Scientist: What stands out on this target is a pair of tryptophans on one strand, a single residue apart: broad, greasy rings with a little polarity at the edge. The target is a virulence factor domain-containing protein from Bacteria, perhaps only one domain of it, and the binder is a nanobody.
The target sequence: MQEFLARISQRRAASRSGRLRGSGILTRYQILYWKTVPAQVKVFPESGRPLTRLMPDRFQAEIDRMAMEQGLAGTDDYLNQWQWTAKLERSGNPAQVLEALIQELEAEWNSRSSE
The starting nanobody: QVQLVESGGGLVQAGGSLRLSCAASGNISDALAYGWYRQTPGSQRELVATILGIGEFRAGNTNYVDSVKGRFTISGDNAKNTVYLQMSSLKPEDTAVYYCNLYDAGYGGRSGQNYWGQGTQVTVSS

Predicted complex (target, then binder):
């Protein structure tokens, strides 16, 4: 499980840390996971408050299912499974980065589920 | 520094209702989640409910211990930095000291941090 999360973060970090040539716009971001399930994306504009966006509801449903199956619901261990990635950078303005991350995380999750 | 202040506890008849409040202040910009815990003498503190809130409380990201599902509801008010626990159909076994918790999630493999309020007593009479 942790190896899977590390592979996802590593691949996504490398891909998402690329810089658009000529634009110079980089947006910092973090992804919130519960174990290996992505739950939220946070992006950091150059000024102002961070922007957050929840993954679609089926991701929280999967977290709930896993927590129940693993006996974690209503325990401190459930809370301890929440973890942010390190702050990463990606080319694009905050809105573009936010939307792209949501779409990519969804696609990767769908690919993982069809396996 | 984070400060959490609980209120709303008291004595209530079985079948009754109470609403607990937890007001957060201080350096809370990195807060991930709030939780309500409870503890009886001689036992470890147990999680009752959690709600995700990264500076804002978002609908749908709650979790409950099985014994309170359908009876308790956790919610938040972003403008007031306050989390609530609406308790309905109270039973004598719900008698406990209730604690508010704020959790700053870790990152990069680092552990998160917990902050605690002082607690508020809930007593449910039979």
């Amino acid at each position: 499980m942790q190896e899977f999360l590390a592979r996802i973060s590593q691949r996504r970090a490398a891909s998402r840390s690329g810089r658009l040539r000529g634009s110079g716009i980089l947006t910092r971001y973090q992804i919130l996971y519960w174990k290996t399930v992505p739950a939220q994306v946070k992006v950091f504009p150059e000024s102002g408050r961070p922007l957050t966006r929840l993954m679609p509801d089926r991701f929280q449903a999967e977290i709930d299912r896993m927590a129940m199956e693993q006996g974690l619901a209503g325990t401190d261990d459930y809370l301890n499974q929440w973890q942010w990635t390190a702050k990463l950078e990606r080319s694009g303005n905050p809105a573009q980065v936010l939307e792209a991350l949501i779409q990519e995380l969804e696609a990767e999750w769908n690919s993982r589920s069809s396996e | 520094q984070v400060q959490l202040v609980e209120s709303g506890g008291g004595l209530v008849q079985a079948g009754g209702s109470l609403r607990l409040s937890c007001a957060a202040s201080g350096n809370i910009s990195d807060a991930l989640a709030y939780g309500w815990y409870r503890q009886t003498p001689g036992s470890q503190r147990e999680l009752v409910a959690t709600i995700l809130g990264i500076g804002e409380f978002r609908a749908g990201n709650t979790n409950y211990v099985d014994s309170v599902k359908g009876r308790f509801t956790i919610s938040g008010d972003n403008a007031k930095n306050t989390v609530y626990l609406q308790m309905s159909s109270l039973k004598p076994e719900d008698t406990a000291v209730y604690y508010c918790n704020l959790y700053d999630a870790g990152y990069g493999g680092r552990s998160g941090q917990n902050y605690w309020g002082q607690g508020t007593q809930v007593t449910v009479s039979s």

Colleague: Those rings are the target's Trp82 and Trp84. Nearby strands add Leu32, Leu54, Gln40 and Lys42, so the surface is greasy with polar edges. Residues here are numbered straight along each chain, not by an antibody scheme. And everything we say about structure or binding is inferred by computation; none of it has been observed in an experiment.

Scientist: Then take the first mutant. It carries Leu32Val in CDR1, Gly55Ala in CDR2 and Tyr107Asn in CDR3. How does it compare with the starting design?

Colleague: It is predicted to bind much better, and it becomes the baseline. The starting design has no reliable modelled placement, so there are no old contacts to compare. In the mutant, Val32 lies against the target's Leu32 and Trp82, Ala55 sits on the target's Leu54, and Asn107 only grazes Gln30, Trp84 and Thr85. Small greasy side chains plausibly suit the first two spots, but the three substitutions arrive together and can't be ranked.

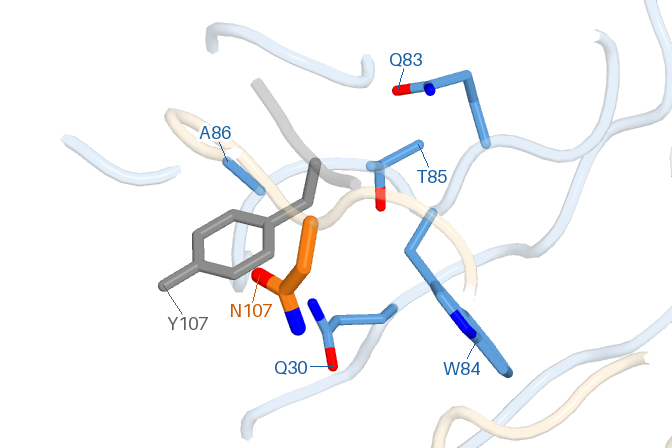
Close-up of Tyr107Asn, with the old side chain in gray, the new one in orange and target residues including Gln30, Trp84 and Thr85 in blue. Each close-up shows one of several predicted models, with close polar atoms joined by dashes; a bond that most other predictions lack is treated as absent in the text.

Scientist: On that baseline, the next mutant combines Asp30Asn in CDR1, Ile54Leu in CDR2 and Arg110Gly in CDR3. What happens?

Colleague: The modelled interface improves, and this mutant is the new baseline. Asp30 forms a salt bridge with the target's Lys42; Asn30 replaces it with a hydrogen bond, while keeping its backbone bond to Trp84 and its packing there. Leu54 still covers the target's Leu32, Leu54 and Trp82, though it gives up Gln40. Arg110 has no lasting contact, whereas Gly110 offers a backbone hydrogen bond to Gln83. Losing a salt bridge doesn't explain a gain, so the new backbone bond is the likelier contributor, though nothing isolates it.

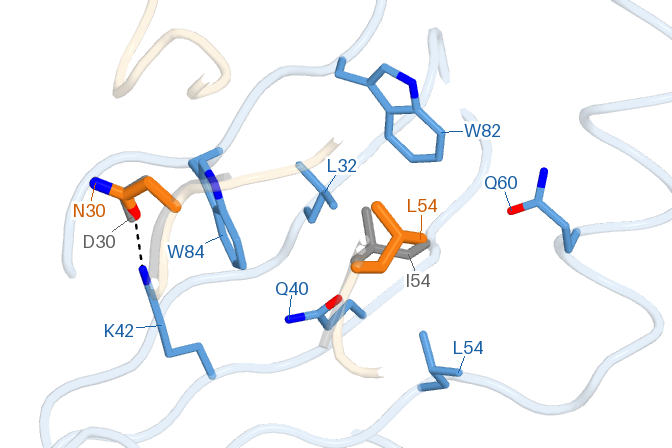
Close-up of Ile54Leu and Asp30Asn, with target residues Leu32, Lys42, Leu54, Trp82 and Trp84 among those drawn.

Scientist: Now Leu52Phe in CDR2, with Gly106Glu and Gly109Met in CDR3. Two glycines give way to long side chains.

Colleague: This one is predicted to be strongly deleterious, so the baseline stays. In the baseline, Leu52 rests on the target's Trp82, Gly106 makes backbone hydrogen bonds with Gln83 and Trp84, and Gly109 just reaches Gln83. The mutant has no trustworthy placement, so its new contacts can't be read. One possible reason is bulk: three larger side chains enter a closely packed region at once. Which of them does the damage is unknown.

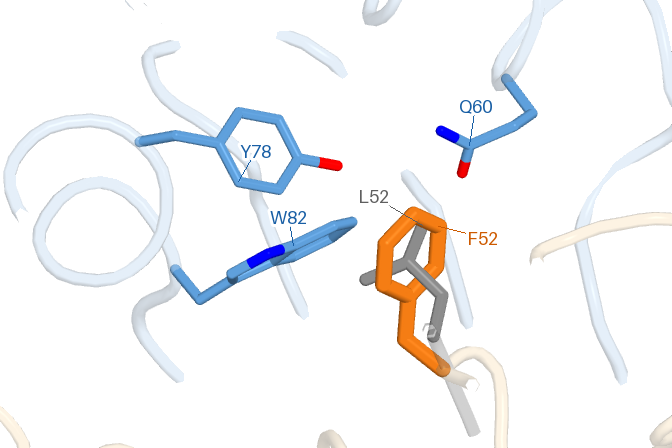
Close-up of Leu52Phe, with target residues Gln60, Tyr78 and Trp82.

Scientist: What about returning to position 107 with Asn107Val, paired with Ser111Ala, both in CDR3?

Colleague: It is predicted to bind better, and it is carried forward as the baseline. Asn107 has a hydrogen bond to the target's Gln30. Val107 gives that up for light contact with Gln30, Gln83, Trp84, Thr85 and Ala86. Position 111 has no steady target contact before or after. A greasy side chain may simply suit the neighborhood of Trp84 and Ala86 better than a polar one, even at the price of a hydrogen bond.

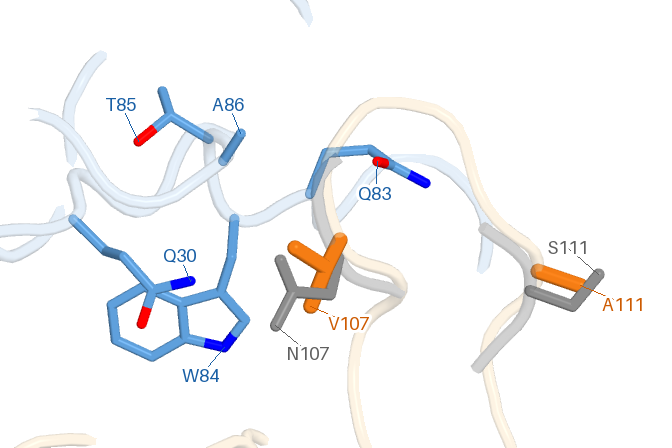
Close-up of Asn107Val and Ser111Ala, with target residues Gln30, Gln83, Trp84, Thr85 and Ala86.

Scientist: The next mutant has Val32Ala in CDR1, Ala55Thr in CDR2 and Val107Arg in CDR3. So one side chain shrinks, one gains a hydroxyl and one gains a charge.

Colleague: The prediction is much weaker binding, and the baseline is unchanged. There, Val32 packs against the target's Leu32 and Trp82; Ala55 packs on Thr52 and Leu54 and has a backbone hydrogen bond to Gln40; Val107 makes its light contacts around Trp84. The mutant loses a dependable placement altogether. Putting a charged arginine where a small greasy valine sat is a plausible problem, but the other two substitutions could matter as much.

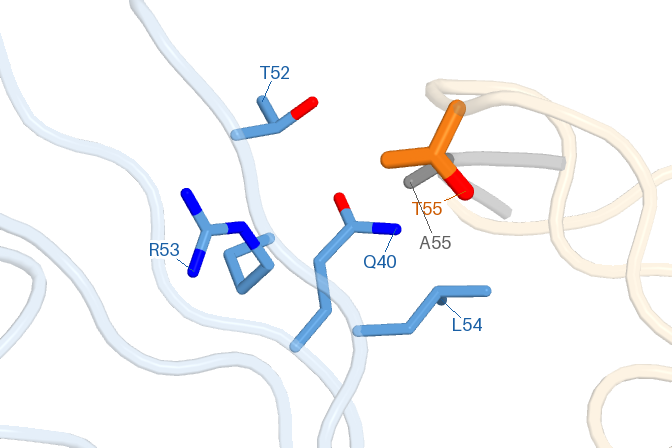
Close-up of Ala55Thr, with target residues Gln40, Thr52, Arg53 and Leu54.

Scientist: And Glu56Pro with Arg58Glu in CDR2, plus Gly110Ser in CDR3?

Colleague: The modelled interface deteriorates, though not drastically, and the baseline holds. Glu56 packs on the target's Leu54, and Pro56 has no steady contact. Arg58 forms a salt bridge with the nanobody's own Asp57, which Glu58 cannot do. Ala55 also loses its packing on the target's Leu54. Ser110 keeps the backbone hydrogen bond to Gln83. A likely factor is charge: glutamate beside Asp57 puts two negative groups together where there was an attraction.

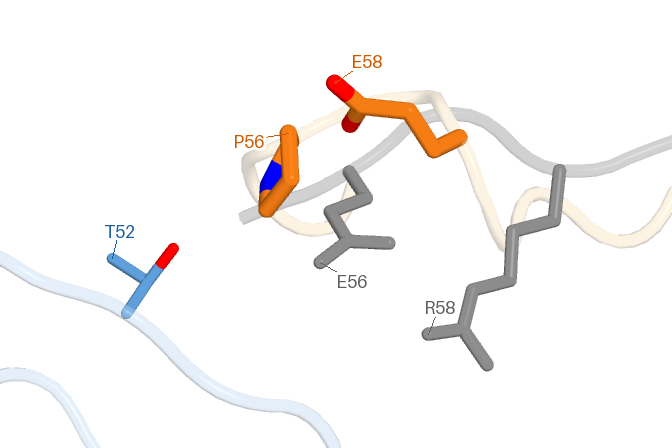
Close-up of Arg58Glu and Glu56Pro, with the old binder laid onto the new pose and target residue Thr52 drawn.

Scientist: Next, two tyrosines: Leu54Tyr in CDR2 and Val107Tyr in CDR3, together with Gly109Ser in CDR3.

Colleague: This mutant is predicted to bind far worse; the baseline remains. The contact list alone wouldn't tell you so. Leu54 packs on the target's Leu54, while Tyr54 spreads over Leu32, Gln40, Leu54 and Trp82 and adds hydrogen bonds to Gln40 and Gln60. Tyr107 packs on Trp84. On the other side, the backbone bonds from Ala55 to Gln40 and from Gly109 and Gly110 to Gln83 disappear, with Gly108 picking up one to Gln83. Perhaps the larger rings shift the loops, but the contacts don't settle it.

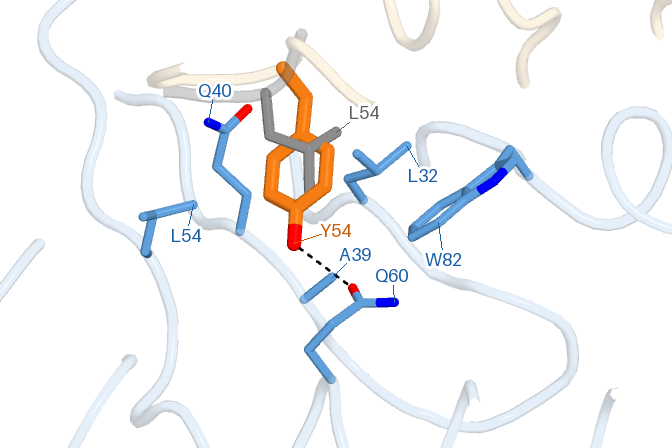
Close-up of Leu54Tyr, with target residues Leu32, Gln40, Leu54, Gln60 and Trp82 among those drawn.

Scientist: Then Gly53Tyr in CDR2, with Tyr103His and Asp104Lys in CDR3. What does the prediction say?

Colleague: Better binding, so these three join the baseline. Tyr103 packs on the target's Leu79 and hydrogen-bonds to Asn80. His103 keeps the packing, and its side chain now hydrogen-bonds to the backbone of Leu79. Tyr53 and Lys104 have no steady target contact. Elsewhere, Asn30 gains a hydrogen bond to Trp84, Tyr37 one to Asp76, and Leu47 packs on Thr75, while Ala55 loses its bond to Gln40 and its packing on Leu54. Histidine is both flat and polar, which may suit that spot, but its share of the gain isn't isolated.

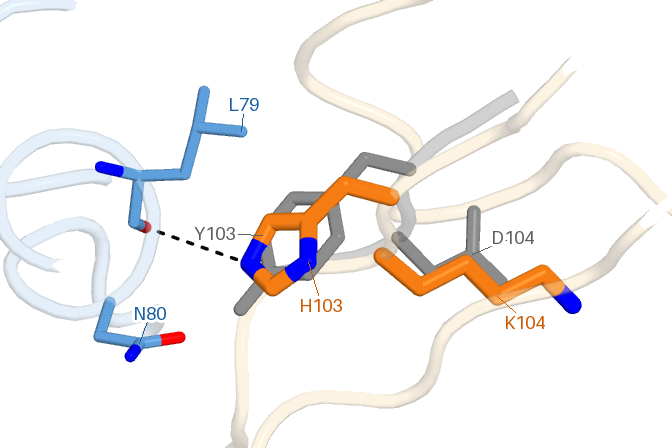
Close-up of Tyr103His and Asp104Lys, with target residues Leu79 and Asn80.

Scientist: How about Ser29Asp in CDR1, Glu56Gly in CDR2 and Gln113Ile in CDR3?

Colleague: Predicted to be neutral, so the baseline is kept. None of the three positions has a steady target contact, before or after. The one recorded change is that Ala55 no longer packs on the target's Thr52. Little contact to lose is the simplest reading of little effect.

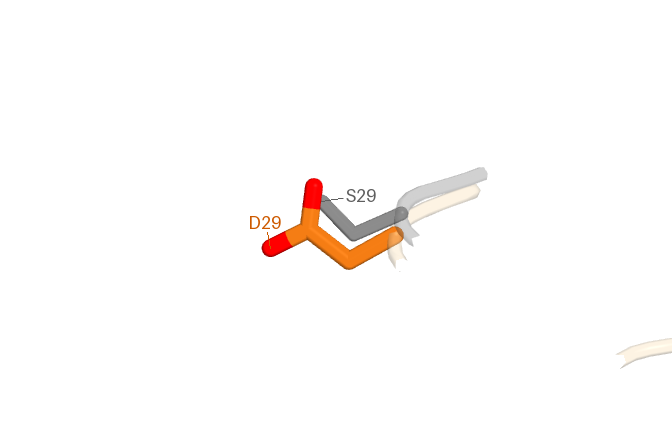
Close-up of Ser29Asp, where no target residue is close enough to be drawn.

Scientist: Now Leu52Tyr and Ala55Ile in CDR2, with Gly106Pro in CDR3.

Colleague: The modelled interface deteriorates badly, and the baseline stands. Leu52 packs on the target's Trp82, but Tyr52 sits on Tyr78 and Leu79 instead. Ile55 touches more than Ala55 does, reaching Gln40, Thr52, Arg53 and Leu54. Pro106 packs on Gln83 and even keeps the backbone hydrogen bond with Trp84. So contacts are exchanged rather than simply lost. The larger side chains in CDR2 may not fit without moving the loop off Trp82, though proline could also be to blame.

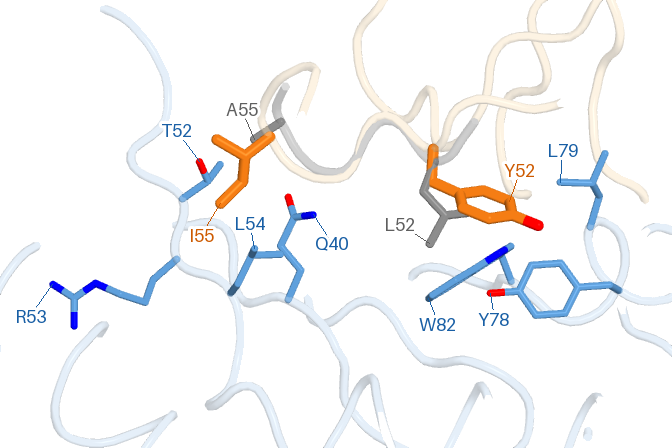
Close-up of Ala55Ile and Leu52Tyr, with target residues Thr52, Leu54, Tyr78, Leu79 and Trp82 among those drawn.

Scientist: The following mutant pairs Thr50Ser in CDR2 with Gly109Phe and Gly110Asp in CDR3.

Colleague: No real change is predicted, and the baseline is retained. Thr50 only grazes Leu79, and Ser50 doesn't hold even that. Gly109 has backbone hydrogen bonds to Gln2 and Gln83; Phe109 trades them for packing on Gln2 and Ala6. Asp110 keeps its backbone bond to Gln83, and Gly106 and Gly108 each gain one there. Greasy packing by phenylalanine may offset the lost backbone bonds.

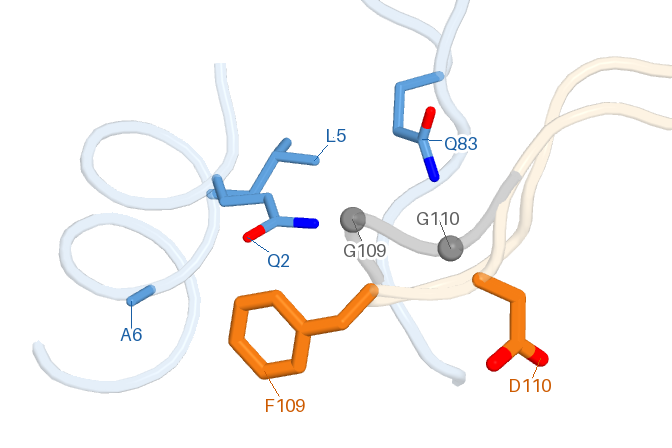
Close-up of Gly109Phe and Gly110Asp, with target residues Gln2, Leu5, Ala6 and Gln83.

Scientist: And Ala105Gln with Gly109Leu, both in CDR3?

Colleague: It is predicted to bind much more weakly, leaving the baseline in place. Ala105 packs on the target's Trp82. Gln105 still does, and its side chain adds a hydrogen bond to the backbone of Leu79. Leu109 packs on Gln2 but loses the backbone bonds to Gln2 and Gln83. Gly110 also drops its bond to Gln83, and Asn30 its side-chain bond to Trp84. The lost hydrogen bonds probably outweigh the one gained, but the two substitutions can't be separated.

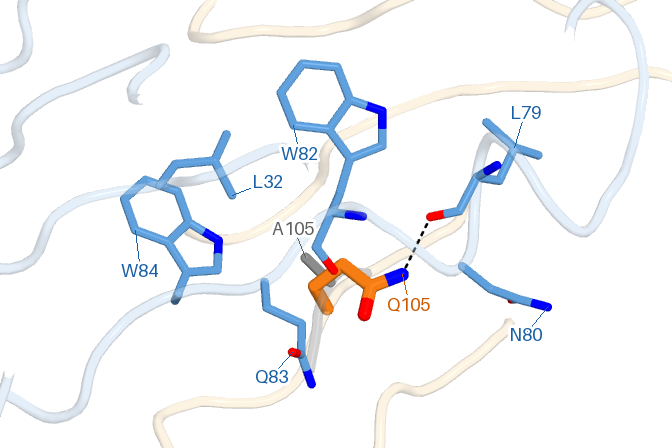
Close-up of Ala105Gln, with target residues Leu79, Asn80, Trp82, Gln83 and Trp84 among those drawn.

Scientist: What of Asn30Tyr in CDR1, with Leu52Gln and Leu54Ala in CDR2?

Colleague: Strongly deleterious, by the prediction, and the baseline doesn't move. Asn30 hydrogen-bonds to Lys42 and Trp84 and packs on Trp84; Tyr30 merely skims that area. Gln52 has only slight contact with Gln60 and Trp82, where Leu52 packs on Trp82. Ala54 still touches the target's Leu54 and reaches Gln40, but no longer covers Trp82. The mutant likely suffers from having less greasy surface against that tryptophan, alongside the lost polar contacts.

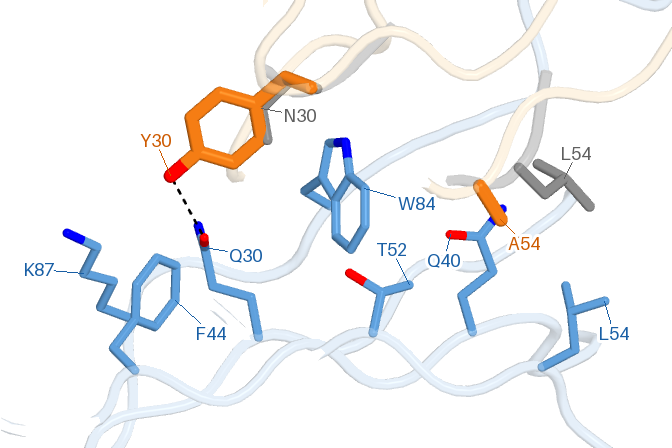
Close-up of Asn30Tyr and Leu54Ala, with target residues Gln30, Gln40, Leu54 and Trp84 among those drawn.

Scientist: Leu52Val in CDR2, Gly108Ser and Gly109Ala in CDR3: these are all small steps in size. Does that matter?

Colleague: The mutant is still predicted to bind worse, if less dramatically than some, and the baseline survives. Val52 packs on Tyr78 instead of Trp82. Ser108 keeps the backbone hydrogen bond with Trp84. Ala109 keeps the one to Gln83 and packs on Gln2, but loses its backbone bond there. Asn61 gains contacts with Gln60 and Asp64. Valine is shorter than leucine, which could explain the lost reach to Trp82.

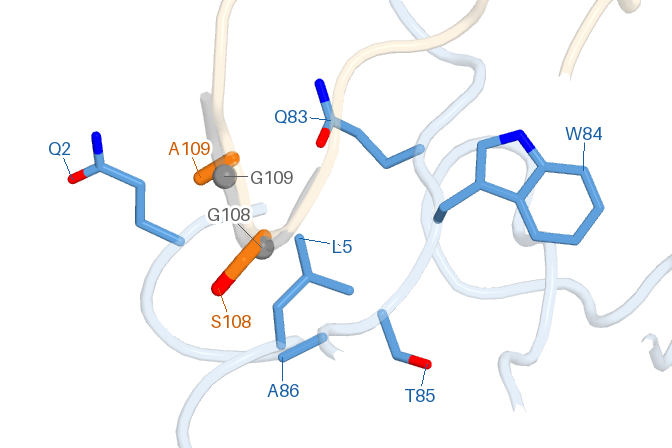
Close-up of Gly108Ser and Gly109Ala, with target residues Gln2, Gln83, Trp84 and Ala86 among those drawn.

Scientist: Consider Ala55His in CDR2, with Ala105Tyr and Gly109Tyr in CDR3.

Colleague: Binding is predicted to be far worse, and again the baseline stays. In it, Ala55 packs on the target's Thr52, Ala105 on Trp82, and Gly109 bonds through its backbone to Gln2 and Gln83. The mutant has no reliable placement, so its own contacts are unknown. Three bulky rings replacing two alanines and a glycine probably crowd the interface, with no way to assign shares.

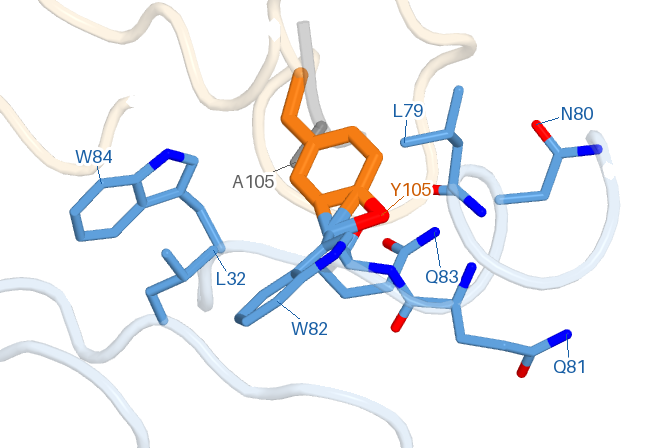
Close-up of Ala105Tyr, with target residues Leu79, Asn80, Trp82 and Trp84 among those drawn.

Scientist: So which design finishes as the best?

Colleague: The one with Tyr53, His103 and Lys104 added to the earlier gains. It is predicted to bind far better than the start, and its interface is modelled with confidence.
The final nanobody: QVQLVESGGGLVQAGGSLRLSCAASGNISNAVAYGWYRQTPGSQRELVATILYLAEFRAGNTNYVDSVKGRFTISGDNAKNTVYLQMSSLKPEDTAVYYCNLHKAGVGGGAGQNYWGQGTQVTVSS

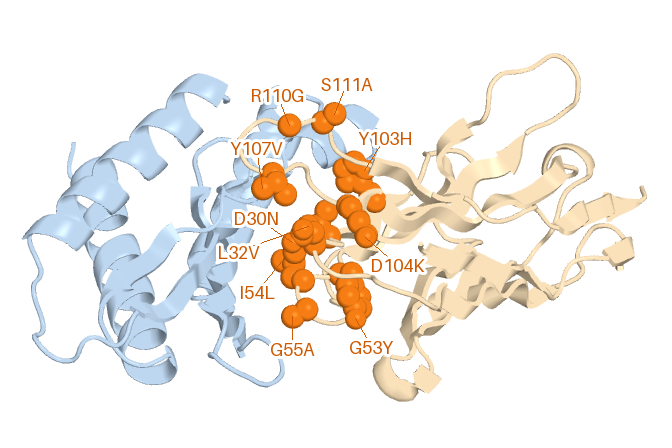
The whole final complex, with the target in pale blue, the binder in pale orange and the side chains that differ from the start as orange spheres.

Scientist: What does this target want from a binder, then?

Colleague: The predictions favor a compact greasy patch on Trp82: Val32, Leu52, Leu54 and Ala105. At 52, phenylalanine, tyrosine, glutamine and valine all appear in weaker mutants; at 54, so do tyrosine and alanine. Leucine looks like the right size at both, though every one of those tests includes other substitutions. Alanine is favored at 55, where threonine, isoleucine and histidine all come with large losses.

Scientist: And around the polar edge?

Colleague: Asn30 suits Lys42 and Trp84, and His103 suits Leu79. In CDR3, Gly106, Gly108, Gly109 and Gly110 supply backbone hydrogen bonds to Gln83 and Trp84, with Gly109 also reaching Gln2. Keeping them small is the safer choice, but not an absolute rule: Phe109 and Asp110 together are predicted to be neutral. At 107, a small greasy valine is favored over asparagine, while arginine and tyrosine appear only in weaker mutants.

Scientist: What should be avoided?

Colleague: Bulk at 55 and 105, charge at 107, and trusting a longer contact list on its own, since Tyr54 gains contacts in a mutant predicted to bind far worse. Positions 29, 56 and 113 seem freer, although proline at 56 appears in a weaker mutant. Because the substitutions come in groups, these are leanings to test one at a time, not settled rules.